# Substitutions in a nanobody against a lipid-transfer protein

The target is a non-specific lipid-transfer protein from Petrosaviidae.

Target sequence: MSCGDAVDALIPCGSYLVGEGAEDPSAQCCASARGLNKMATTLATRRQLCECLKETGPSFGVVPKRAKHLPPFCKLKLDIPVSPNVNCTAIM

Starting nanobody, numbered sequentially rather than by an antibody scheme: QVQLQESGGGLVQAGGSLRLSCAASGRNFKSLFFGWYRQAPGKERELVATITSKGNILYADSVRGRFTIARDNAKNTVYLQMNSLNPEDTAVYYCNAMEFPESGFRVPHYWGQGTQVTVSS

Structure prediction before any mutation:
Amino acid sequence: MSCGDAVDALIPCGSYLVGEGAEDPSAQCCASARGLNKMATTLATRRQLCECLKETGPSFGVVPKRAKHLPPFCKLKLDIPVSPNVNCTAIM
Amino acid sequence: QVQLQESGGGLVQAGGSLRLSCAASGRNFKSLFFGWYRQAPGKERELVATITSKGNILYADSVRGRFTIARDNAKNTVYLQMNSLNPEDTAVYYCNAMEFPESGFRVPHYWGQGTQVTVSS
């Protein structure tokens, strides 16, 4: 599993994450993003995903409020970092 | 390292079309994610379109249906076909690449120098 695979899984959520369109993620967004649950099975992979996502999200213009809403809404087993300052080593 | 060079910008009347090109040099073109961004005077740079190494595409709502991003792995080139242009599309357009190493956490970003697109009414 790679960082590129994780970002690719979130691409269908991109419009939602950047503040466009509907107030909730689409079914297609959630279905694709749930692939991250298979990637985030260990502490090491969850920390690696956190580092990867905080390096990429700001360049796309991800809105922090939407990044916080998407994981519980789509039933993801990980958080999407909302800033480059998130401490990924604190993940359990 | 990856180097990016944009071309194809210019002046066009509203309703017209332009095709931007981004020539990429360096290794691993197939594994890069590419994007087009634009920056109008007095505004922040914004995402226009991105295309992943697997060919998945994201468009900004403002350009969906009018712009098409494509990659040609054989020519190491990324394109942005812009149709139905309006004055609000006037901006400097930048090519972007993201490099995902096989291990580690860093995601280097590479940027071109930009190409001006001006749409007159």

All complexes here are computer models, and every binding outcome is a prediction drawn from them rather than a measurement.

## S103G

The binder's S103, in CDR3, makes no lasting contact with the target. Does removing its side chain matter?

Predicted binding is essentially unchanged. Glycine makes no steady contact either, so there is probably little to gain or lose here. The starting design remains the running best.

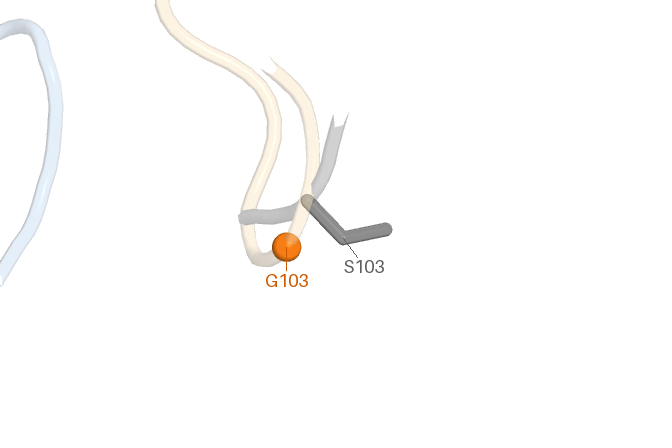
S103G, with no target residue near enough to draw; close-ups show old side chains in gray, new ones in orange and target residues in blue. Here and below, any dashes link polar atoms that lie close in one sampled model; only those that persist from model to model count as bonds in the text.

## F33W

F33, in CDR1, rests against the target's helical G4 and V7. What does a larger ring do here?

Tryptophan is predicted to impair binding severely, and the model finds no reliable placement for the binder. The space that suits phenylalanine may be too tight for a double ring.

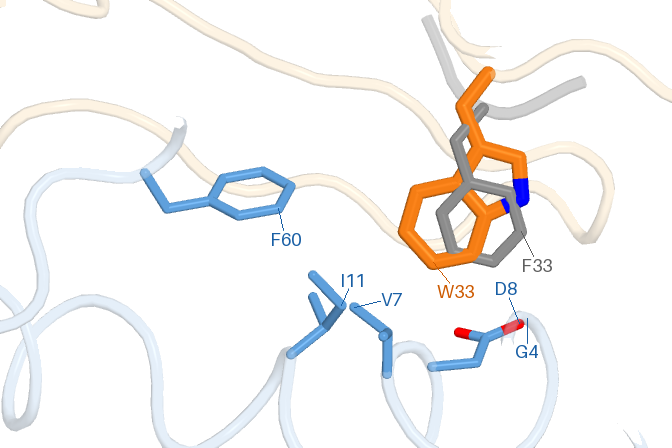
F33W with target residues G4, V7, D8, I11 and F60.

## V107R

V107, in CDR3, lies against the target's E55 and T56. How does arginine fare beside that glutamate?

It is predicted to weaken binding greatly. The binding arrangement becomes uncertain, so no new contacts can be trusted. A long, charged side chain may simply not fit where the compact valine sits.

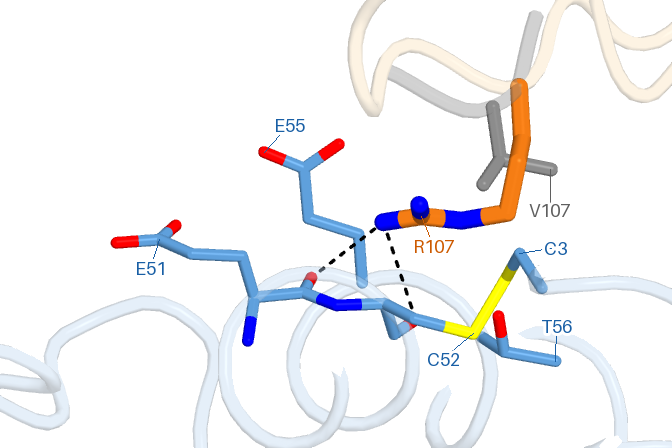
V107R with target residues C3, E51, C52, E55 and T56.

## V107E

What about a negative charge in place of the same valine, next to the target's E55 and T56?

This variant is predicted to impair binding, though less drastically. Glutamate still touches E55 and hydrogen-bonds to T56, but the binder's Y37 loses its hydrogen bond to the target's S59 backbone, and F100 loses contact with T56. The longer side chain seems to unsettle the surrounding interface.

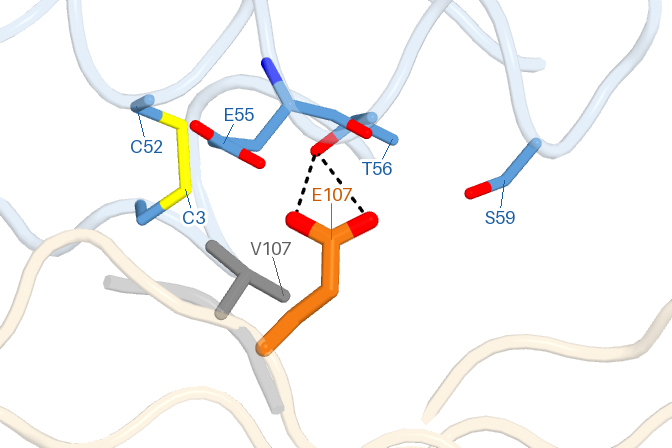
V107E with target residues C3, C52, E55, T56 and S59.

## L58F+R106Y

L58, in CDR2, covers the target's G14, while R106, in CDR3, forms a salt bridge with the target's E55. What if both become aromatic?

Together the substitutions are predicted to weaken binding. F58 reaches both G14 and S15, but Y106 only grazes E55. Losing the salt bridge is a plausible cause, although this pair alone cannot assign the blame.

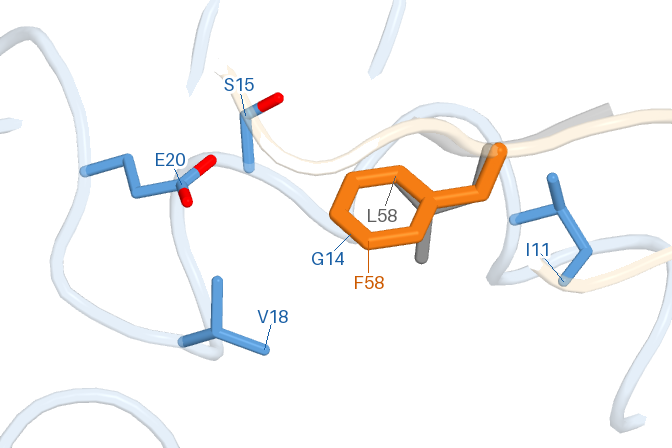
L58F, from the L58F+R106Y variant, with target residues I11, G14, S15, V18 and E20.

## L58F

What happens if only the leucine over the target's G14 changes, and the binder keeps R106?

The prediction is for about the same binding as the running best, which stays in place. F58 again touches G14 and S15, without evident benefit. This points to R106Y as the likely liability in the pair.

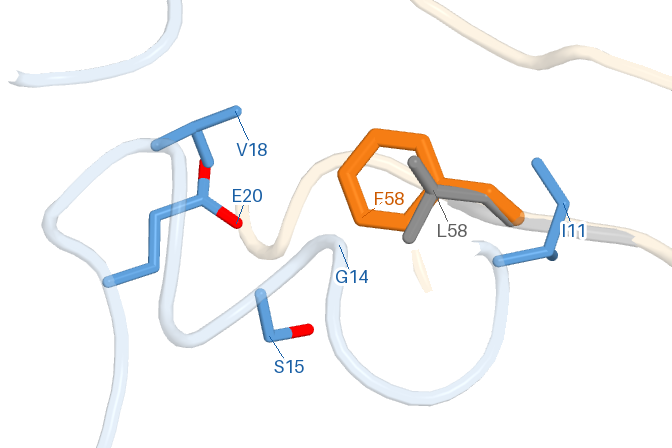
L58F with target residues I11, G14, S15, V18 and E20.

## L58V

Can valine, also nonpolar but shorter, take over L58's contact with the target's G14?

A large loss of binding is predicted, with no dependable model of the complex. Glycine has no side chain to offer, so the binder must reach toward the helix backbone, and valine may have the wrong length and branching to do so.

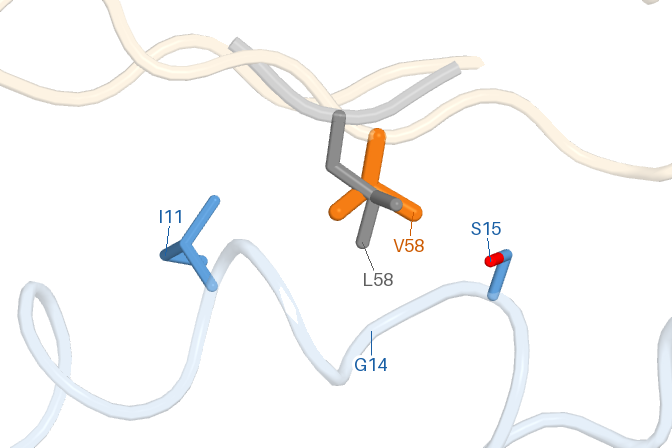
L58V with target residues I11, G14 and S15.

## L58D

Aspartate branches where leucine does, but carries a charge. How does it do against the target's G14?

L58D is predicted to impair binding. D58 touches the target's I11 and hydrogen-bonds to the backbone of G14 and S15, while the binder's H109 gains a hydrogen bond to the target's S59. These bonds apparently fail to repay the cost of replacing nonpolar contact with a charge.

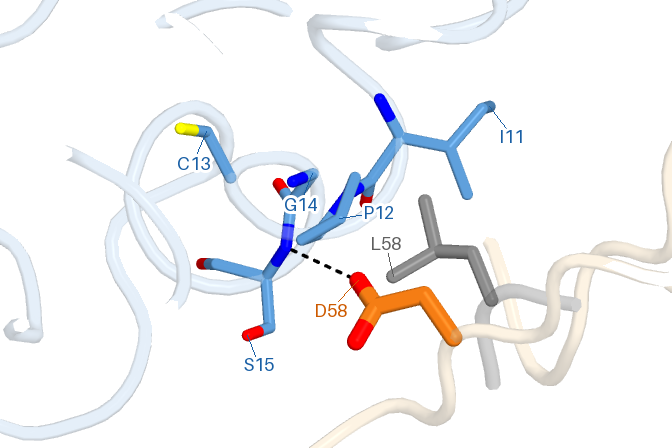
L58D with target residues I11, P12, C13, G14 and S15.

## V107K

Back at V107, beside the target's E55 and T56, what does lysine, slimmer than arginine, bring?

Lysine is predicted to weaken binding sharply. It touches the target's C3 and hydrogen-bonds to the C52 backbone, with no salt bridge to E55. The binder's D61 loses its backbone hydrogen bond to the target's E20, and F100 parts from T56. Long side chains of either charge appear ill suited here, so valine stays.

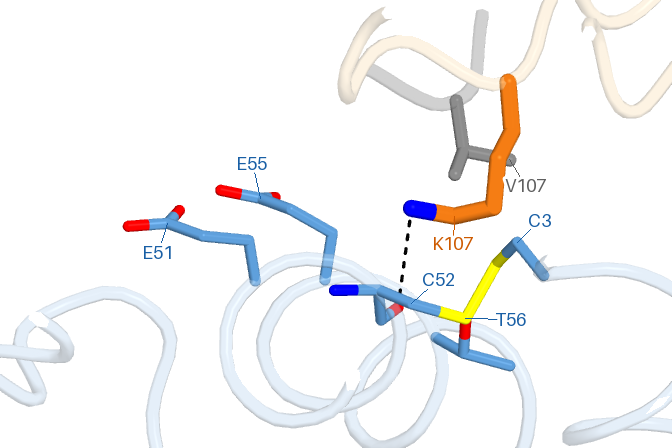
V107K with target residues C3, E51, C52, E55 and T56.

## K54P+N56D

In CDR2, K54 forms a salt bridge with the target's D5, N56 hydrogen-bonds to the target's D8, and both lean on D8. What follows from putting in proline and aspartate?

The pair is predicted to improve binding and becomes the running best. Both new residues touch D8, and the binder's H109 gains a hydrogen bond to the target's S59. Yet the salt bridge and N56's hydrogen bond are gone, and D56 sits near a like charge, so the contacts explain the gain poorly. Proline may stiffen the loop, but neither substitution can be credited separately.

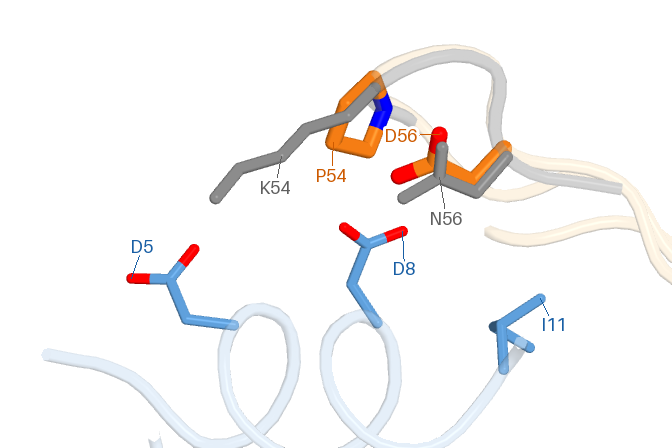
K54P+N56D with target residues D5, D8 and I11.

## F100T+H109S

In CDR3, F100 spans the target's C3, G4, V7 and T56, while H109 now hydrogen-bonds to the target's S59 and E55 backbone. Can small hydroxyl-bearing residues do these jobs?

This variant is predicted to impair binding heavily, and its position on the target is unresolved. Losing the broad aromatic contact is a likely contributor, though H109S may share the blame.

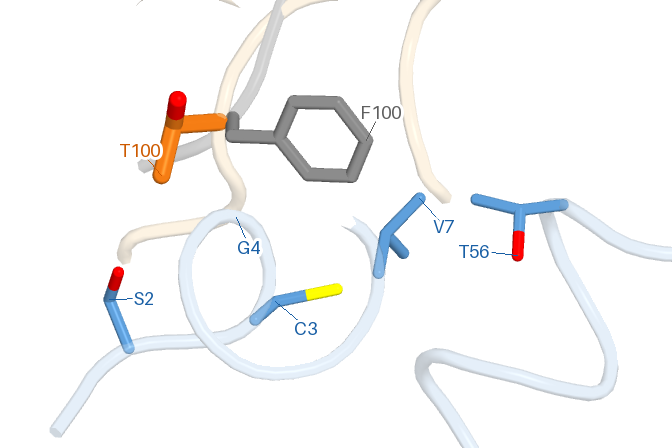
F100T, from F100T+H109S laid onto the earlier design's pose, with target residues S2, C3, G4, V7 and T56.

## L58N

L58 still sits over the target's G14. What about asparagine, similar in outline and polar but uncharged?

Asparagine is predicted to weaken binding substantially, leaving no trustworthy complex. Polarity seems unwelcome here even without a charge. The contacts do not reveal why it fares worse than aspartate did on the earlier background.

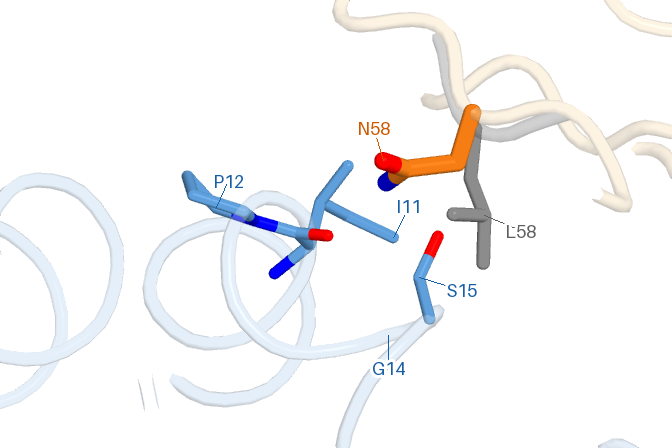
L58N, laid onto the earlier design's pose, with target residues I11, G14 and S15.

## L58F on the K54P+N56D background

Does replacing the leucine over the target's G14 with phenylalanine have the same effect now that CDR2 has changed?

This time it is predicted to impair binding. F58 touches the target's I11, G14 and F60, and the interface shifts. The binder's F33 trades G4 and D8 for F60, Y37 and L47 gain contacts with the target's S59, and T52 loses its hydrogen bond to D8. The ring seems tolerable only in some surroundings, so L58 stays.

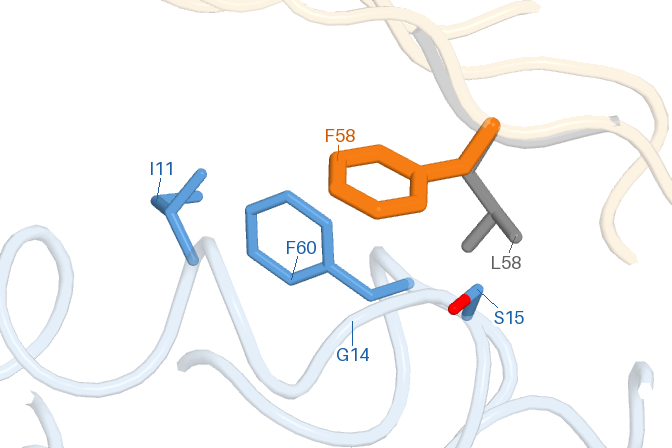
L58F, with the old binder laid onto the new pose, and target residues I11, G14, S15 and F60.

## L58S

And if the side chain facing the target's G14 shrinks from leucine to serine?

Binding is predicted to weaken greatly, and the model cannot settle on an arrangement. Serine probably offers neither the reach nor the nonpolar surface of leucine.

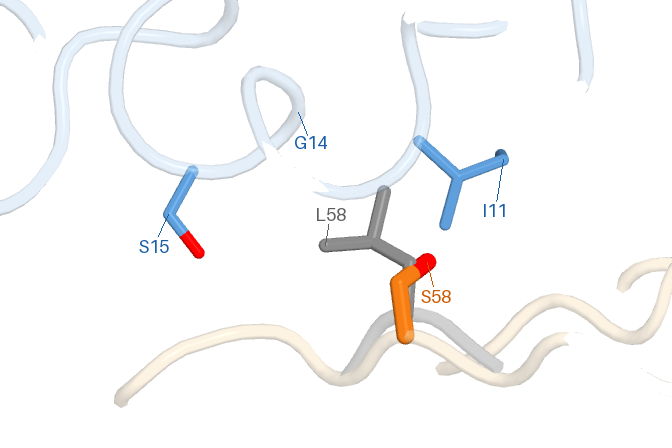
L58S, laid onto the earlier design's pose, with target residues I11, G14 and S15.

## F100L

Is leucine an adequate stand-in for F100 against the target's C3, G4, V7 and T56?

Even this conservative substitution is predicted to impair binding severely, with no convincing docked structure. Being nonpolar appears insufficient: the broad, flat ring may be needed to bridge the two target helices.

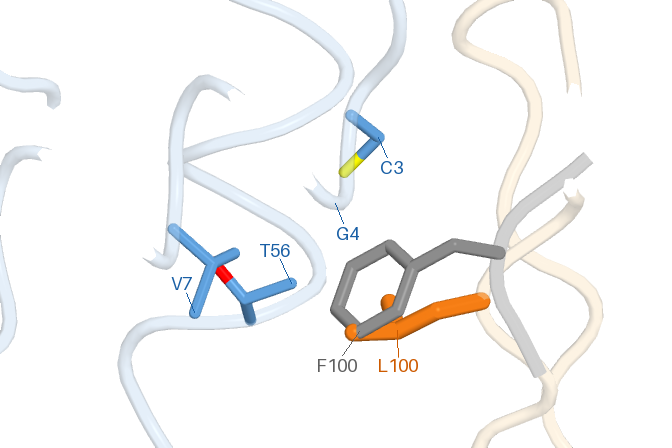
F100L with target residues C3, G4, V7 and T56.

## D56E+F105T

The binder's D56 lies against the target's like-charged D8, and F105, in CDR3, touches the target's E51 and C52. What comes of lengthening the acid and replacing the ring?

The combination is predicted to weaken binding drastically, and the complex becomes too uncertain to read. Lost aromatic contact, crowding near D8 or both could be responsible. Neither substitution is kept.

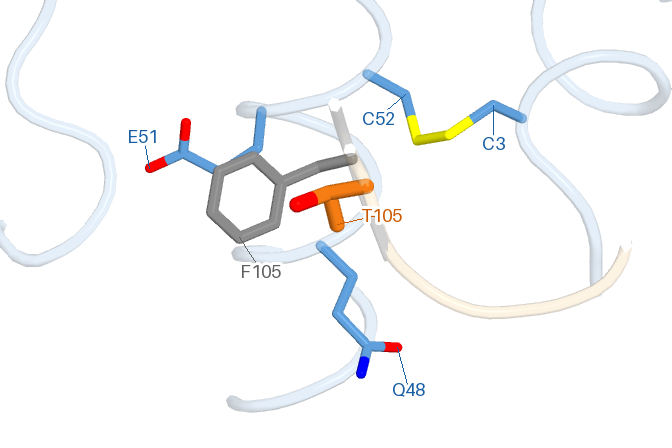
F105T, from the D56E+F105T variant, with target residues C3, Q48, E51 and C52.

## H109E

H109 hydrogen-bonds to the target's S59 and to the backbone of E55. How does glutamate compare?

It is predicted to strengthen binding, and H109E joins the running best. E109 keeps only the bond to S59. Elsewhere, the binder's L58 gains contact with the target's I11, while M98 loses contact with T56. A carboxylate may be a better partner for the serine hydroxyl, although the contacts do not establish this.

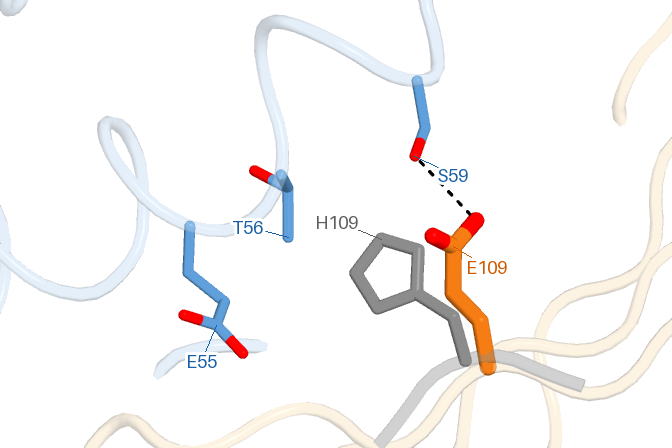
H109E with target residues E55, T56 and S59.

## P108I

P108, in CDR3, has no persistent contact with the target. Does isoleucine make a difference there?

The substitution is predicted to improve binding and is carried forward. I108 makes no steady contact either, but the binder's L47, L58 and F105 gain contacts with the target's F60, S15 and S2, respectively. The binder's D61 loses its previous contacts with the target's E20, including a close approach of like charges. Removing proline's constraint may let the loop, and the binder with it, settle differently.

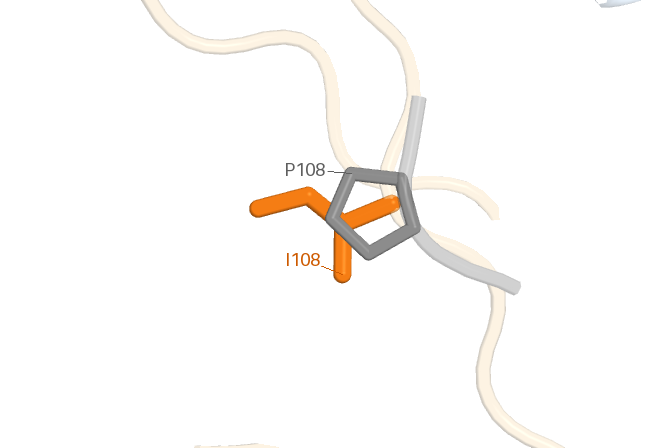
P108I, with no target residue near enough to draw.

## The resulting design

The overall best carries K54P+N56D+P108I+H109E. It is predicted to bind far more strongly than the starting nanobody, and its interface is modelled with confidence.

Final sequence: QVQLQESGGGLVQAGGSLRLSCAASGRNFKSLFFGWYRQAPGKERELVATITSPGDILYADSVRGRFTIARDNAKNTVYLQMNSLNPEDTAVYYCNAMEFPESGFRVIEYWGQGTQVTVSS

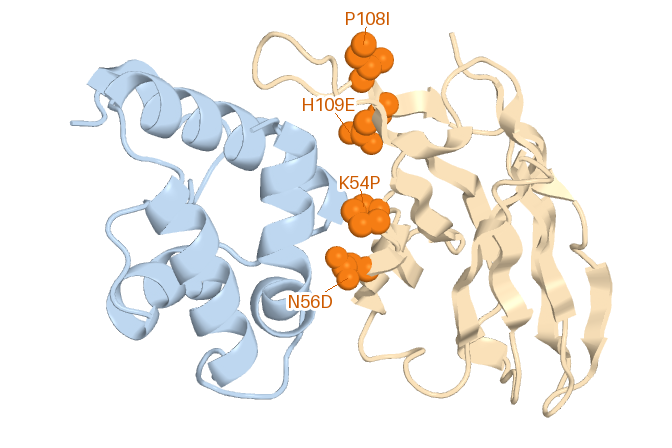
The final complex, with the target in pale blue, the binder in pale orange and side chains that differ from the start as orange spheres.

## What this target wants from a binder

The predictions favor closely fitted nonpolar side chains against the target's helices. On the binder, that means phenylalanine at 33 and 100 over the target's G4 and V7, leucine at 58 against I11, G14 and S15, and compact valine at 107 against E55 and T56. The binder's L47, T50 and M98 surround the target's F60, and F105 covers its N-terminus, Q48, L49 and C52, though none of these binder positions is tested alone.

The modelled hydrogen bonds include the binder's T52 to the target's D8, and Y37 and E109 to S59. The predictions also favor P54 with D56, as a pair, and isoleucine over proline at 108, which seems to act indirectly.

They argue against tryptophan at 33, a smaller side chain at 100, long charged residues at 107, and short or polar residues at 58, where phenylalanine is at best neutral. Tyrosine at 106 also looks unfavorable. Throughout, fit appears to matter more than pairing opposite charges.